# Mutations in a nanobody designed against an AlpA family protein

The target is an AlpA family phage regulatory protein from Chromatiaceae.

Target sequence: MHTPATPRRYLRERALAEHLSVHRSTLRRWVARGLMPAPIRLGLRTVVWDAEEIEHWQAARAAAPRGQPE

Starting nanobody, numbered sequentially rather than by an antibody scheme: QVQLVESGGGSVQAGGSLRLSCVASGDTYAIRSMGWFRQAPGKEREGVAALNTRSGDTYYADSVKGRFTVSLDNAKNTVYLQMNSLKPEDTALYYCAAGFGTIGSRFTEEQVGYWGQGTQVTVSA

Folding the sequences together gives this model.
Amino acid sequence: MHTPATPRRYLRERALAEHLSVHRSTLRRWVARGLMPAPIRLGLRTVVWDAEEIEHWQAARAAAPRGQPE
Amino acid sequence: QVQLVESGGGSVQAGGSLRLSCVASGDTYAIRSMGWFRQAPGKEREGVAALNTRSGDTYYADSVKGRFTVSLDNAKNTVYLQMNSLKPEDTALYYCAAGFGTIGSRFTEEQVGYWGQGTQVTVSA
Repeated sequence: MHTPATPRRYLRERALAEHLSVHRSTLRRWVARGLMPAPIRLGLRTVVWDAEEIEHWQAARAAAPRGQPE
Repeated sequence: QVQLVESGGGSVQAGGSLRLSCVASGDTYAIRSMGWFRQAPGKEREGVAALNTRSGDTYYADSVKGRFTVSLDNAKNTVYLQMNSLKPEDTALYYCAAGFGTIGSRFTEEQVGYWGQGTQVTVSA
């Protein structure tokens, strides 16, 4: 595993929820169910997502067929 | 964007072993879990084993614990399923699966972002 050459960008929960147009409780449910990238705990009360991971995830979901796996 | 290609399926007598391989190619940056499902004739597809790519933590279905081992070679983007002490009830089409989230106490189809085409495993008595 290699470290990216550029500084990582992070999104806090509220910003990510607004970005995806969902409520924060939906994000928490998706994470708990293993449906999206897990957040990173930076401190006791600070939880963030890696923006690049979210971008790749969104791209994959946008390209995927809806419905059953094939 | 991601292709998963399985290999290693085949026929074996009960008590035997097989090793399945699955190579992931394409934009694998967002993949956080990889693993295996299986579907026996007339049954629903079920999660068999999975590995979280960051933590290395694994999941196994109760029916395969102690007999199957999932492992990952990050350099080759390849997940393996070592299947020992095979039983006729292990006969199924085995699918490689990759997902974006963390696998905990359950491994279900809703967590899967990409599927392989499947490889047949047949265990004769």

Every structure and outcome we discuss comes from computation, and none from experiment.

1. We begin with three binder mutations: Asp27 to Leu, Phe100 to Pro and Glu109 to Trp. Asp27, in CDR1, hydrogen-bonds to target His56. In CDR3, Phe100 rests against target Trp57, Ala60 and Arg61, while Glu109 has no steady partner. From what the model says, this variant likely diminishes binding, so the starting design remains our parent, the best design so far. The variant cannot be placed reliably on the target. Losing a hydrogen bond and an aromatic ring could explain that, as could proline's constraint on the loop.

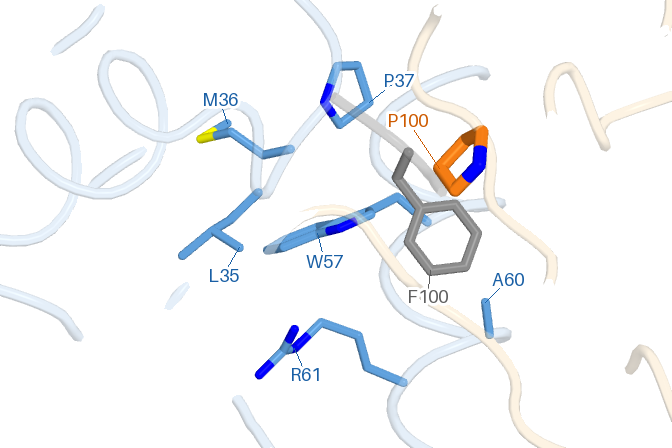
Binder Phe100 to Pro near target Trp57, Ala60 and Arg61, with the old side chain gray, the new one orange and target residues blue. Dashes in these pictures mark polar contacts in a single prediction; the discussion ignores those that don't recur across predictions.

2. Next we change binder Ala30 to Gly and Gly113 to Asn. Ala30, in CDR1, lies against target His56, and Gly113, in CDR3, makes no lasting contact. The prediction is a large improvement on the parent, and both mutations carry forward. Gly30 only grazes target Glu53, and Asn113 brushes target Trp57, Ala60 and Arg61. But look at their neighbors: binder Tyr29 now meets target Asp50, binder Phe100 trades target Ala60 for His56, and binder Tyr114 takes up Ala60. The benefit probably comes from this resettling of aromatic rings, though we cannot credit either mutation alone.

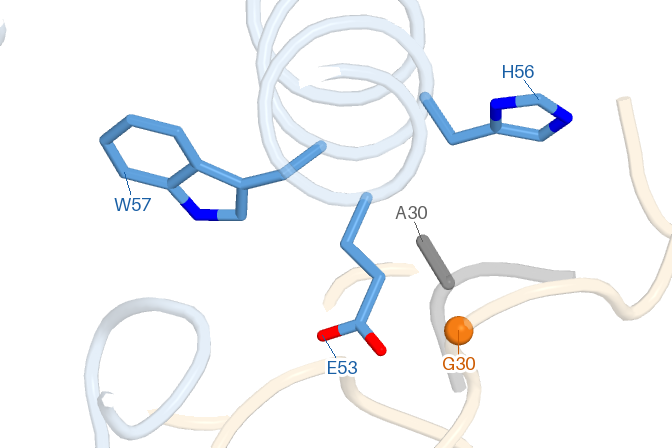
Binder Ala30 to Gly, with target Glu53, His56 and Trp57.

3. Now take binder Tyr29 to Lys and Gly101 to Leu. Tyr29, in CDR1, hydrogen-bonds to target Arg8 and Asp50 and nestles against Asp50, Glu52, Glu53 and His56. Gly101, in CDR3, skims target Gly34 and Met36. The pair is a large loss for predicted binding, and we keep the parent. No dependable bound arrangement emerges. Lysine might seem suited to such an acidic patch, but its charge may be a poor substitute for tyrosine's ring and hydroxyl, and leucine may crowd the target loop.

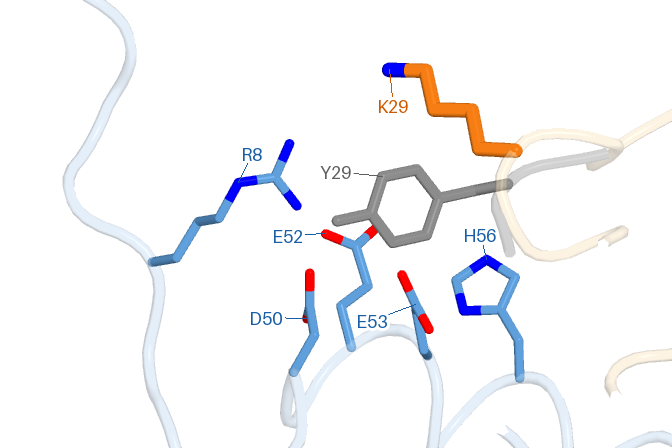
Binder Tyr29 to Lys, overlaid on the parent's pose, with target Arg8, Asp50, Glu52, Glu53 and His56.

4. This variant combines binder Tyr29 to Val with Phe100 to Trp. Tyr29 occupies that same acidic patch, and Phe100 sits against target Pro37, His56 and Trp57. What these mutations do, basically, is sharply reduce predicted binding, so neither is kept. The model finds no convincing fit. Valine cannot make tyrosine's side-chain hydrogen bonds, and tryptophan may be too large for its site. Either could be responsible.

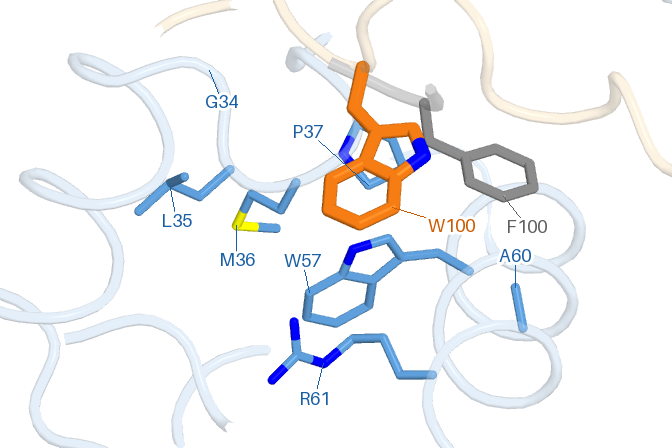
Binder Phe100 to Trp, with target residues including Pro37, Trp57, Ala60 and Arg61.

5. Here we have binder Arg54 to Leu, Phe100 to Leu and Gly101 to Ile. Arg54, in CDR2, just reaches target Glu53 in this parent. Phe100 contacts target Pro37, His56 and Trp57, and Gly101 grazes target Gly34 and Met36. The computed effect is strongly unfavorable for binding, and the parent stays. The variant's position is too uncertain to read contacts from, but the result suggests that hydrophobic side chains are not enough without a matching shape.

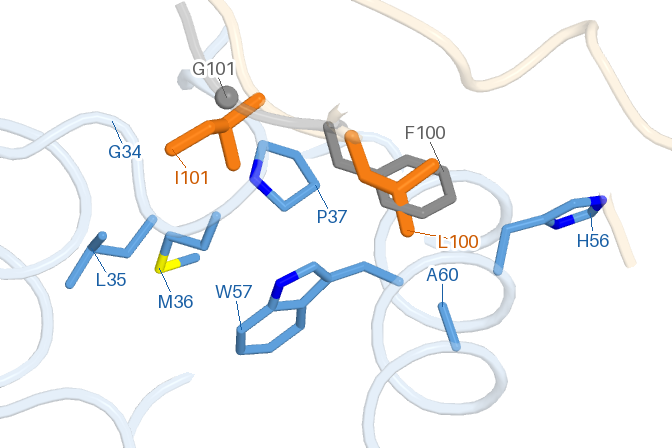
Binder Phe100 to Leu and Gly101 to Ile, overlaid on the parent's pose, with target Gly34, Met36, Pro37, His56 and Trp57.

6. Consider binder Gly30 to Tyr and Gly101 to Ser. The first glycine lightly touches target Glu53, the second target Gly34 and Met36. Predicted affinity after these mutations is greatly reduced, and both glycines stay. We get no trustworthy complex. Perhaps one or both positions need glycine's small size or its backbone freedom.

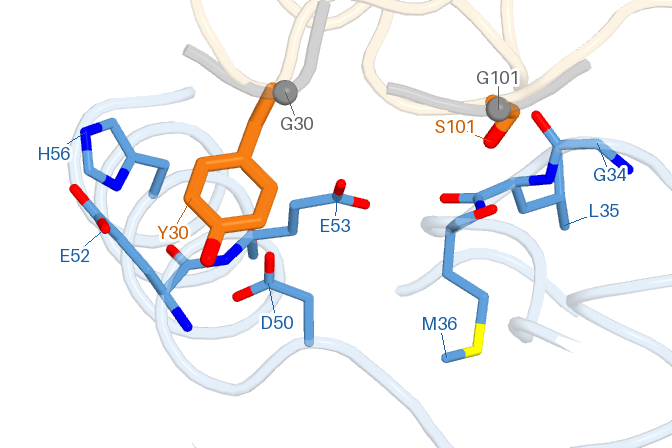
Binder Gly30 to Tyr and Gly101 to Ser, overlaid on the parent's pose, with target Gly34, Met36, Glu53 and His56.

7. Now we make a single mutation in the binder's CDR3, Gly104 to Thr. This glycine has no steady contact with the target. Going by the model, the mutation likely enhances binding, and this variant becomes the parent. Threonine has no steady partner either, so the contacts do not explain the gain. One possibility is that a branched side chain restricts the loop to a useful shape.

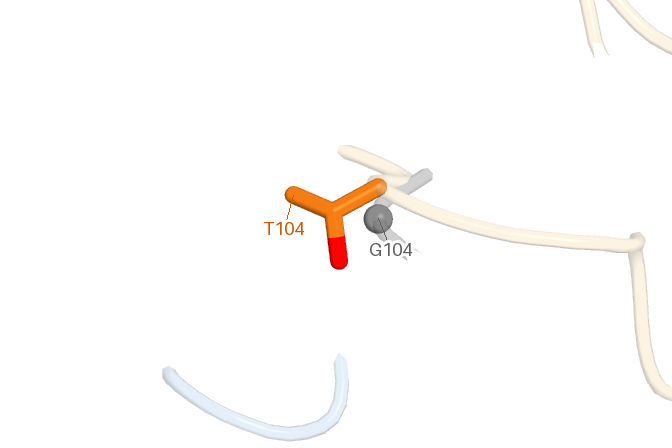
Binder Gly104 to Thr, with no target residue near enough to show.

8. We move to binder Arg32 to His, Gly101 to Tyr and Gln111 to Thr. Arg32, in CDR1, forms a salt bridge with target Glu53. Gly101 skims target Gly34 and Met36, and Gln111, also in CDR3, hydrogen-bonds to the backbone of target Arg33. The prediction is a large regression from the parent, which we retain. His32 scarcely reaches Glu53, although binder Arg54 now bridges to it. Tyr101 lies against target Gly34 and Ala38, and Thr111 meets Gly34 but lacks the hydrogen bond. The new contacts apparently cannot repay the lost polar ones.

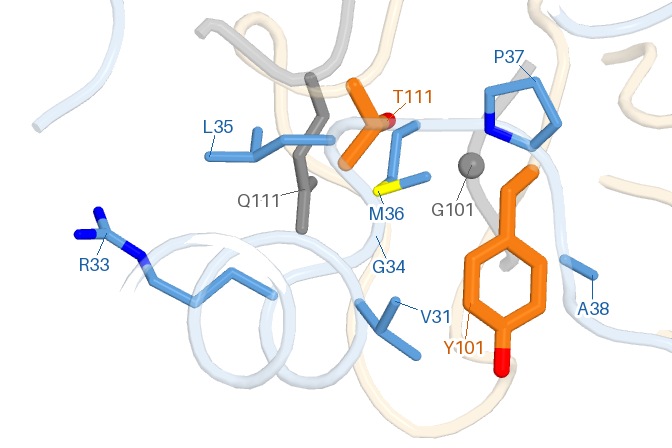
Binder Gly101 to Tyr and Gln111 to Thr, with target Arg33, Gly34, Met36 and Ala38.

9. This variant pairs binder Ser33 to Thr with Gln111 to Asn. Ser33, in CDR1, has no regular target partner, while Gln111 holds the backbone of target Arg33. The pair is about neutral for predicted binding and is not carried forward. Thr33 stays out of steady contact, and Asn111 hydrogen-bonds to the backbones of target Arg33 and Gly34. The shorter amide can reach this stretch, with no evident advantage.

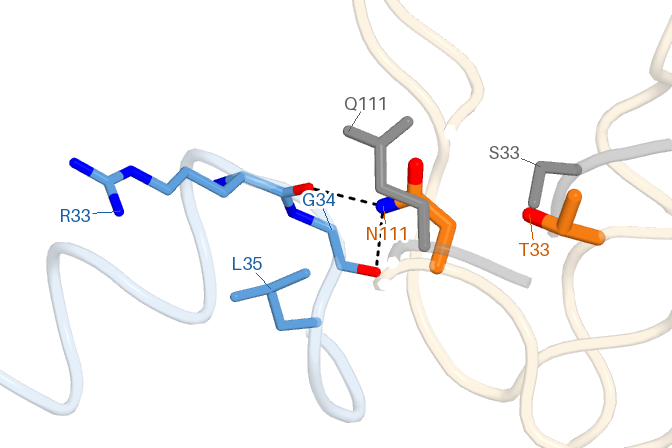
Binder Gln111 to Asn and Ser33 to Thr, with target Arg33, Gly34 and Leu35.

10. Now we take binder Ser33 to Thr alone, replacing a serine with no steady target contact. What it does, basically, is leave predicted binding about where it was, and the parent stands. Thr33 finds no partner, which may be why the extra methyl group matters little. Elsewhere, binder Thr104 settles against target Arg33 without a clear benefit.

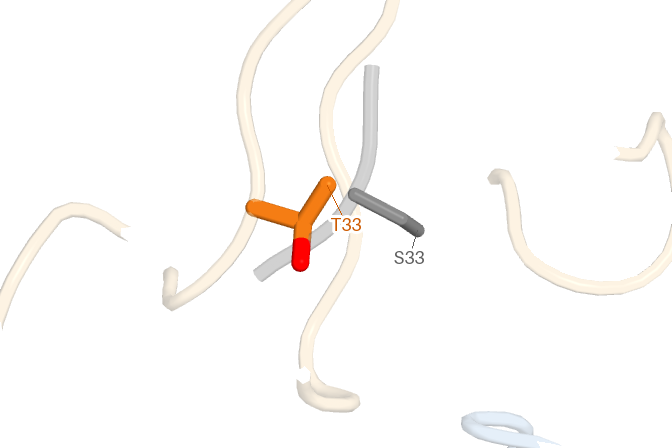
Binder Ser33 to Thr, with no target residue close enough to draw.

11. Then comes binder Gln111 to Asn alone, shortening the side chain that bonds to the backbone of target Arg33. The computed effect is unfavorable for binding, so glutamine stays. Asn111 again hydrogen-bonds to the backbones of target Arg33 and Gly34. These contacts explain neither the loss nor its absence alongside binder Thr33. An added hydrogen bond in a model need not mean a better design.

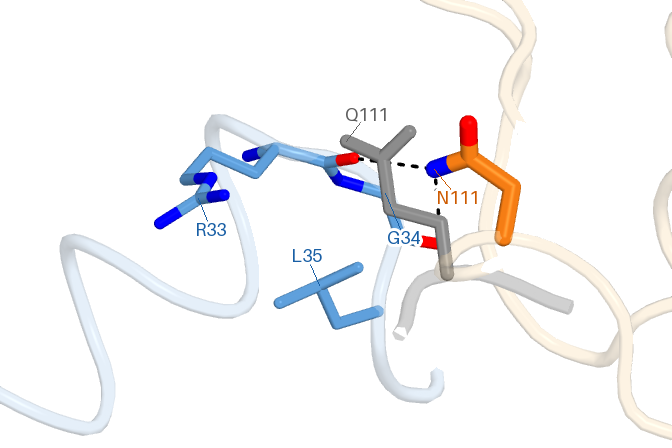
Binder Gln111 to Asn, with target Arg33, Gly34 and Leu35.

12. Here binder Thr102 to Asn accompanies Gln111 to Asn. Thr102, in CDR3, brushes target Gly34, Met36 and Ala38, and Gln111 has its bond to target Arg33. Predicted affinity after the pair is essentially unchanged, and we keep the parent. Asn102 grazes only Gly34 and Ala38, Asn111 repeats its backbone bonds, and binder Thr104 meets target Arg33. Since Asn111 alone is unfavorable, Asn102 may be offsetting its cost.

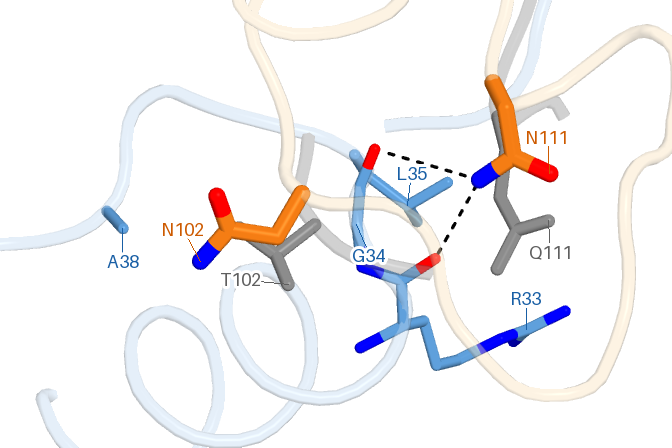
Binder Gln111 to Asn and Thr102 to Asn, with target Arg33, Gly34, Leu35 and Ala38.

13. We next combine binder Thr102 to Asn, Phe107 to Tyr and Glu110 to Gln, all in CDR3. Thr102 lightly touches target Gly34, Met36 and Ala38, Phe107 has no steady partner, and Glu110 rests on target Leu35. From what the model says, the combination likely enhances binding, and it becomes the parent. Asn102 grazes Gly34 and Ala38, Tyr107 remains unengaged, and Gln110 only skims Leu35. Meanwhile, binder Thr104 and Gln111 gain packing against target Arg33 and Gly34, respectively. The loop may be seated better, but we cannot say which mutation is responsible.

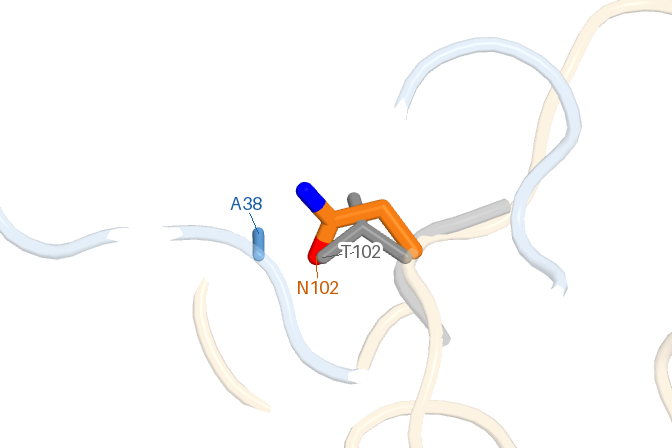
Binder Thr102 to Asn, with target Ala38.

14. Now take binder Gly30 to Ala, Gln110 to Glu and Asn113 to Gly, each restoring a starting residue. The parent's contacts here are light: Gly30 with target Glu53, Gln110 with target Leu35, and Asn113 with target Trp57, Ala60 and Arg61. The prediction is a steep regression, and the parent holds. Ala30 returns to target His56, Glu110 rests on Leu35, and Gly113 loses touch. Binder Tyr29 loses its packing against target Asp50, and binder Phe100 leaves target Pro37 and His56 for Ala60. A new hydrogen bond from binder Thr104 to the backbone of target Ala32 does not rescue things. This largely mirrors variant 2, suggesting that Ala30 may compete with Phe100 for His56, though that mutation is not isolated.

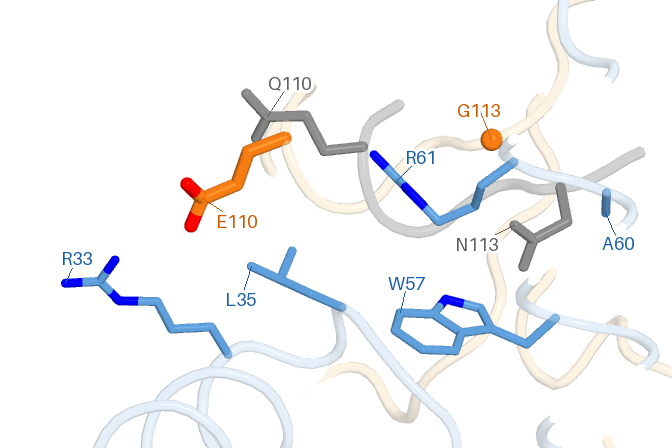
Binder Gln110 to Glu and Asn113 to Gly, with target Arg33, Leu35, Trp57, Ala60 and Arg61.

15. This variant carries binder Arg32 to His, Gly101 to Ala and Tyr114 to Phe. Arg32 pairs with target Glu53, Gly101 brushes target Gly34 and Met36, and Tyr114, in CDR3, leans on target Ala60. The set is a large loss for predicted binding and is dropped. Phe114 keeps its contact and Ala101 presses on Met36, but His32 makes no salt bridge. Binder Gln110 gains packing on target Leu35, while binder Thr104 and Gln111 lose theirs. As in variant 8, the shorter, mostly uncharged histidine is a suspect, but both variants also replace Gly101.

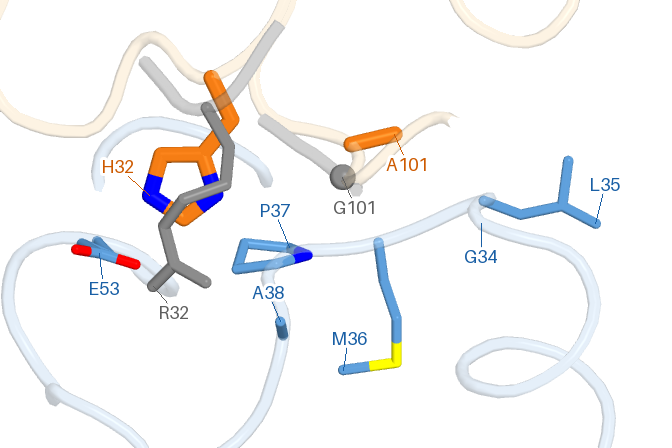
Binder Gly101 to Ala and Arg32 to His, with target Gly34, Met36 and Glu53.

16. Consider binder Phe100 to Leu by itself. The parent's ring lies against target Pro37, His56 and Trp57. What this mutation does is cut predicted binding severely, so phenylalanine stays. The model cannot settle on a bound position, and here we can blame a single change. Leucine is still hydrophobic, so the site probably favors a broad, flat ring against the target's own rings.

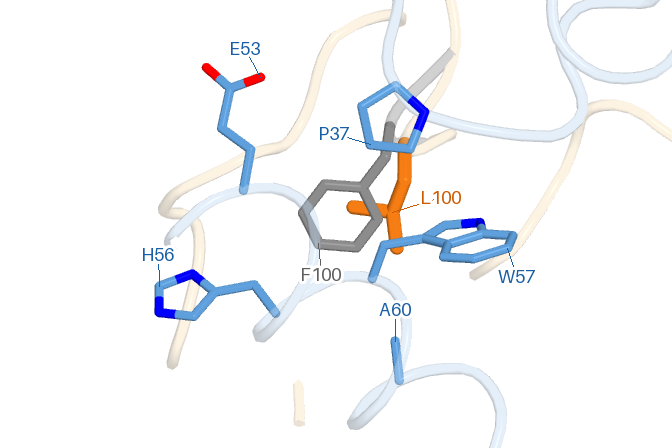
Binder Phe100 to Leu, with target Pro37, His56 and Trp57.

17. We turn to binder Tyr29 to Trp and Tyr114 to Val. Tyr29 lies on the acidic patch, hydrogen-bonded to target Arg8 and Asp50, and Tyr114 contacts target Ala60. The computed effect is strongly unfavorable for binding, and neither mutation is kept. No reliable placement results. Tryptophan is aromatic but bulkier and lacks the hydroxyl, while valine may fall short of Ala60. Either could contribute.

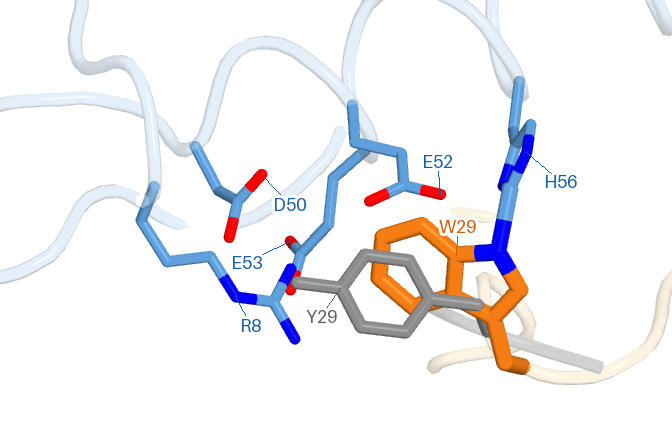
Binder Tyr29 to Trp, with target Arg8, Asp50, Glu52, Glu53 and His56.

18. Here we change binder Arg54 to Gly, Phe100 to Trp and Asn113 to Phe. In this parent, Arg54 forms a salt bridge with target Glu53. Phe100 sits against target Pro37, His56 and Trp57, and Asn113 grazes target Trp57, Ala60 and Arg61. Predicted affinity after these mutations is much reduced, and the parent stays. The modelled complex is too uncertain to interpret. Glycine cannot make the salt bridge, and the larger side chains may crowd the surface around Trp57.

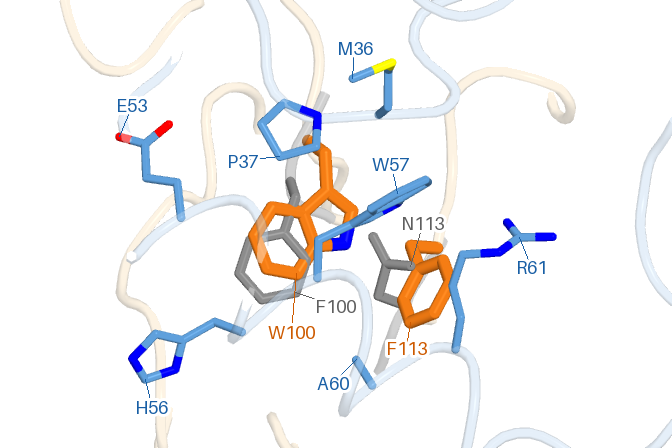
Binder Phe100 to Trp and Asn113 to Phe, with target Pro37, His56, Trp57, Ala60 and Arg61.

The best design overall is variant 13, carrying Ala30 to Gly, Thr102 to Asn, Gly104 to Thr, Phe107 to Tyr, Glu110 to Gln and Gly113 to Asn. It is predicted to bind far better than the starting nanobody, and its interface is modelled with confidence.

Its sequence: QVQLVESGGGSVQAGGSLRLSCVASGDTYGIRSMGWFRQAPGKEREGVAALNTRSGDTYYADSVKGRFTVSLDNAKNTVYLQMNSLKPEDTALYYCAAGFGNITSRYTEQQVNYWGQGTQVTVSA

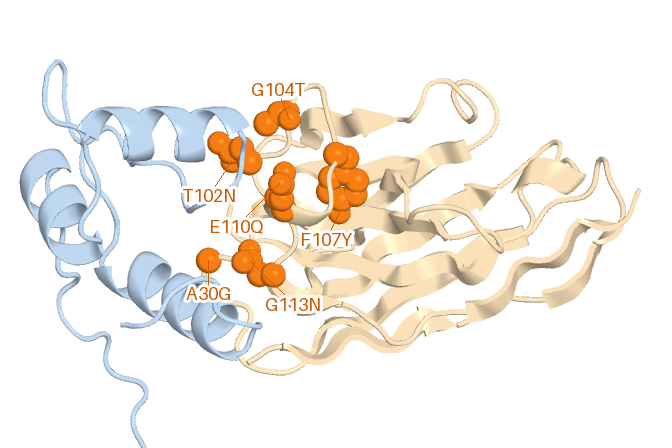
The whole final complex, with the target pale blue, the binder pale orange and side chains that differ from the start as orange spheres.

So what does this target want from a binder? The predictions favor aromatic side chains along the helix that carries target Glu52 through Arg61. Our clearest case is binder Phe100, against target Pro37, His56 and Trp57. Binder Tyr29 supplies a ring for packing and a hydroxyl suited to target Arg8 and Asp50, and binder Tyr114 covers target Ala60.

Around these, the favored design has specific polar partners. Binder Arg32 and Arg54 offer long, positive side chains to target Glu53. Binder Gln111 bonds to the backbone of target Arg33, whose packing partner is binder Thr104. Binder Asp27 hydrogen-bonds to target His56, despite lying near the like charge of target Glu52.

The predictions argue against leucine at binder position 100 and against asparagine alone at 111. They also disfavor every variant that replaces binder Tyr29, Gly30, Arg32 or Gly101, though those mutations always come with others. What they favor is keeping the rings, the arginines and those glycines, and looking for gains at peripheral loop positions that may help the main contacts settle.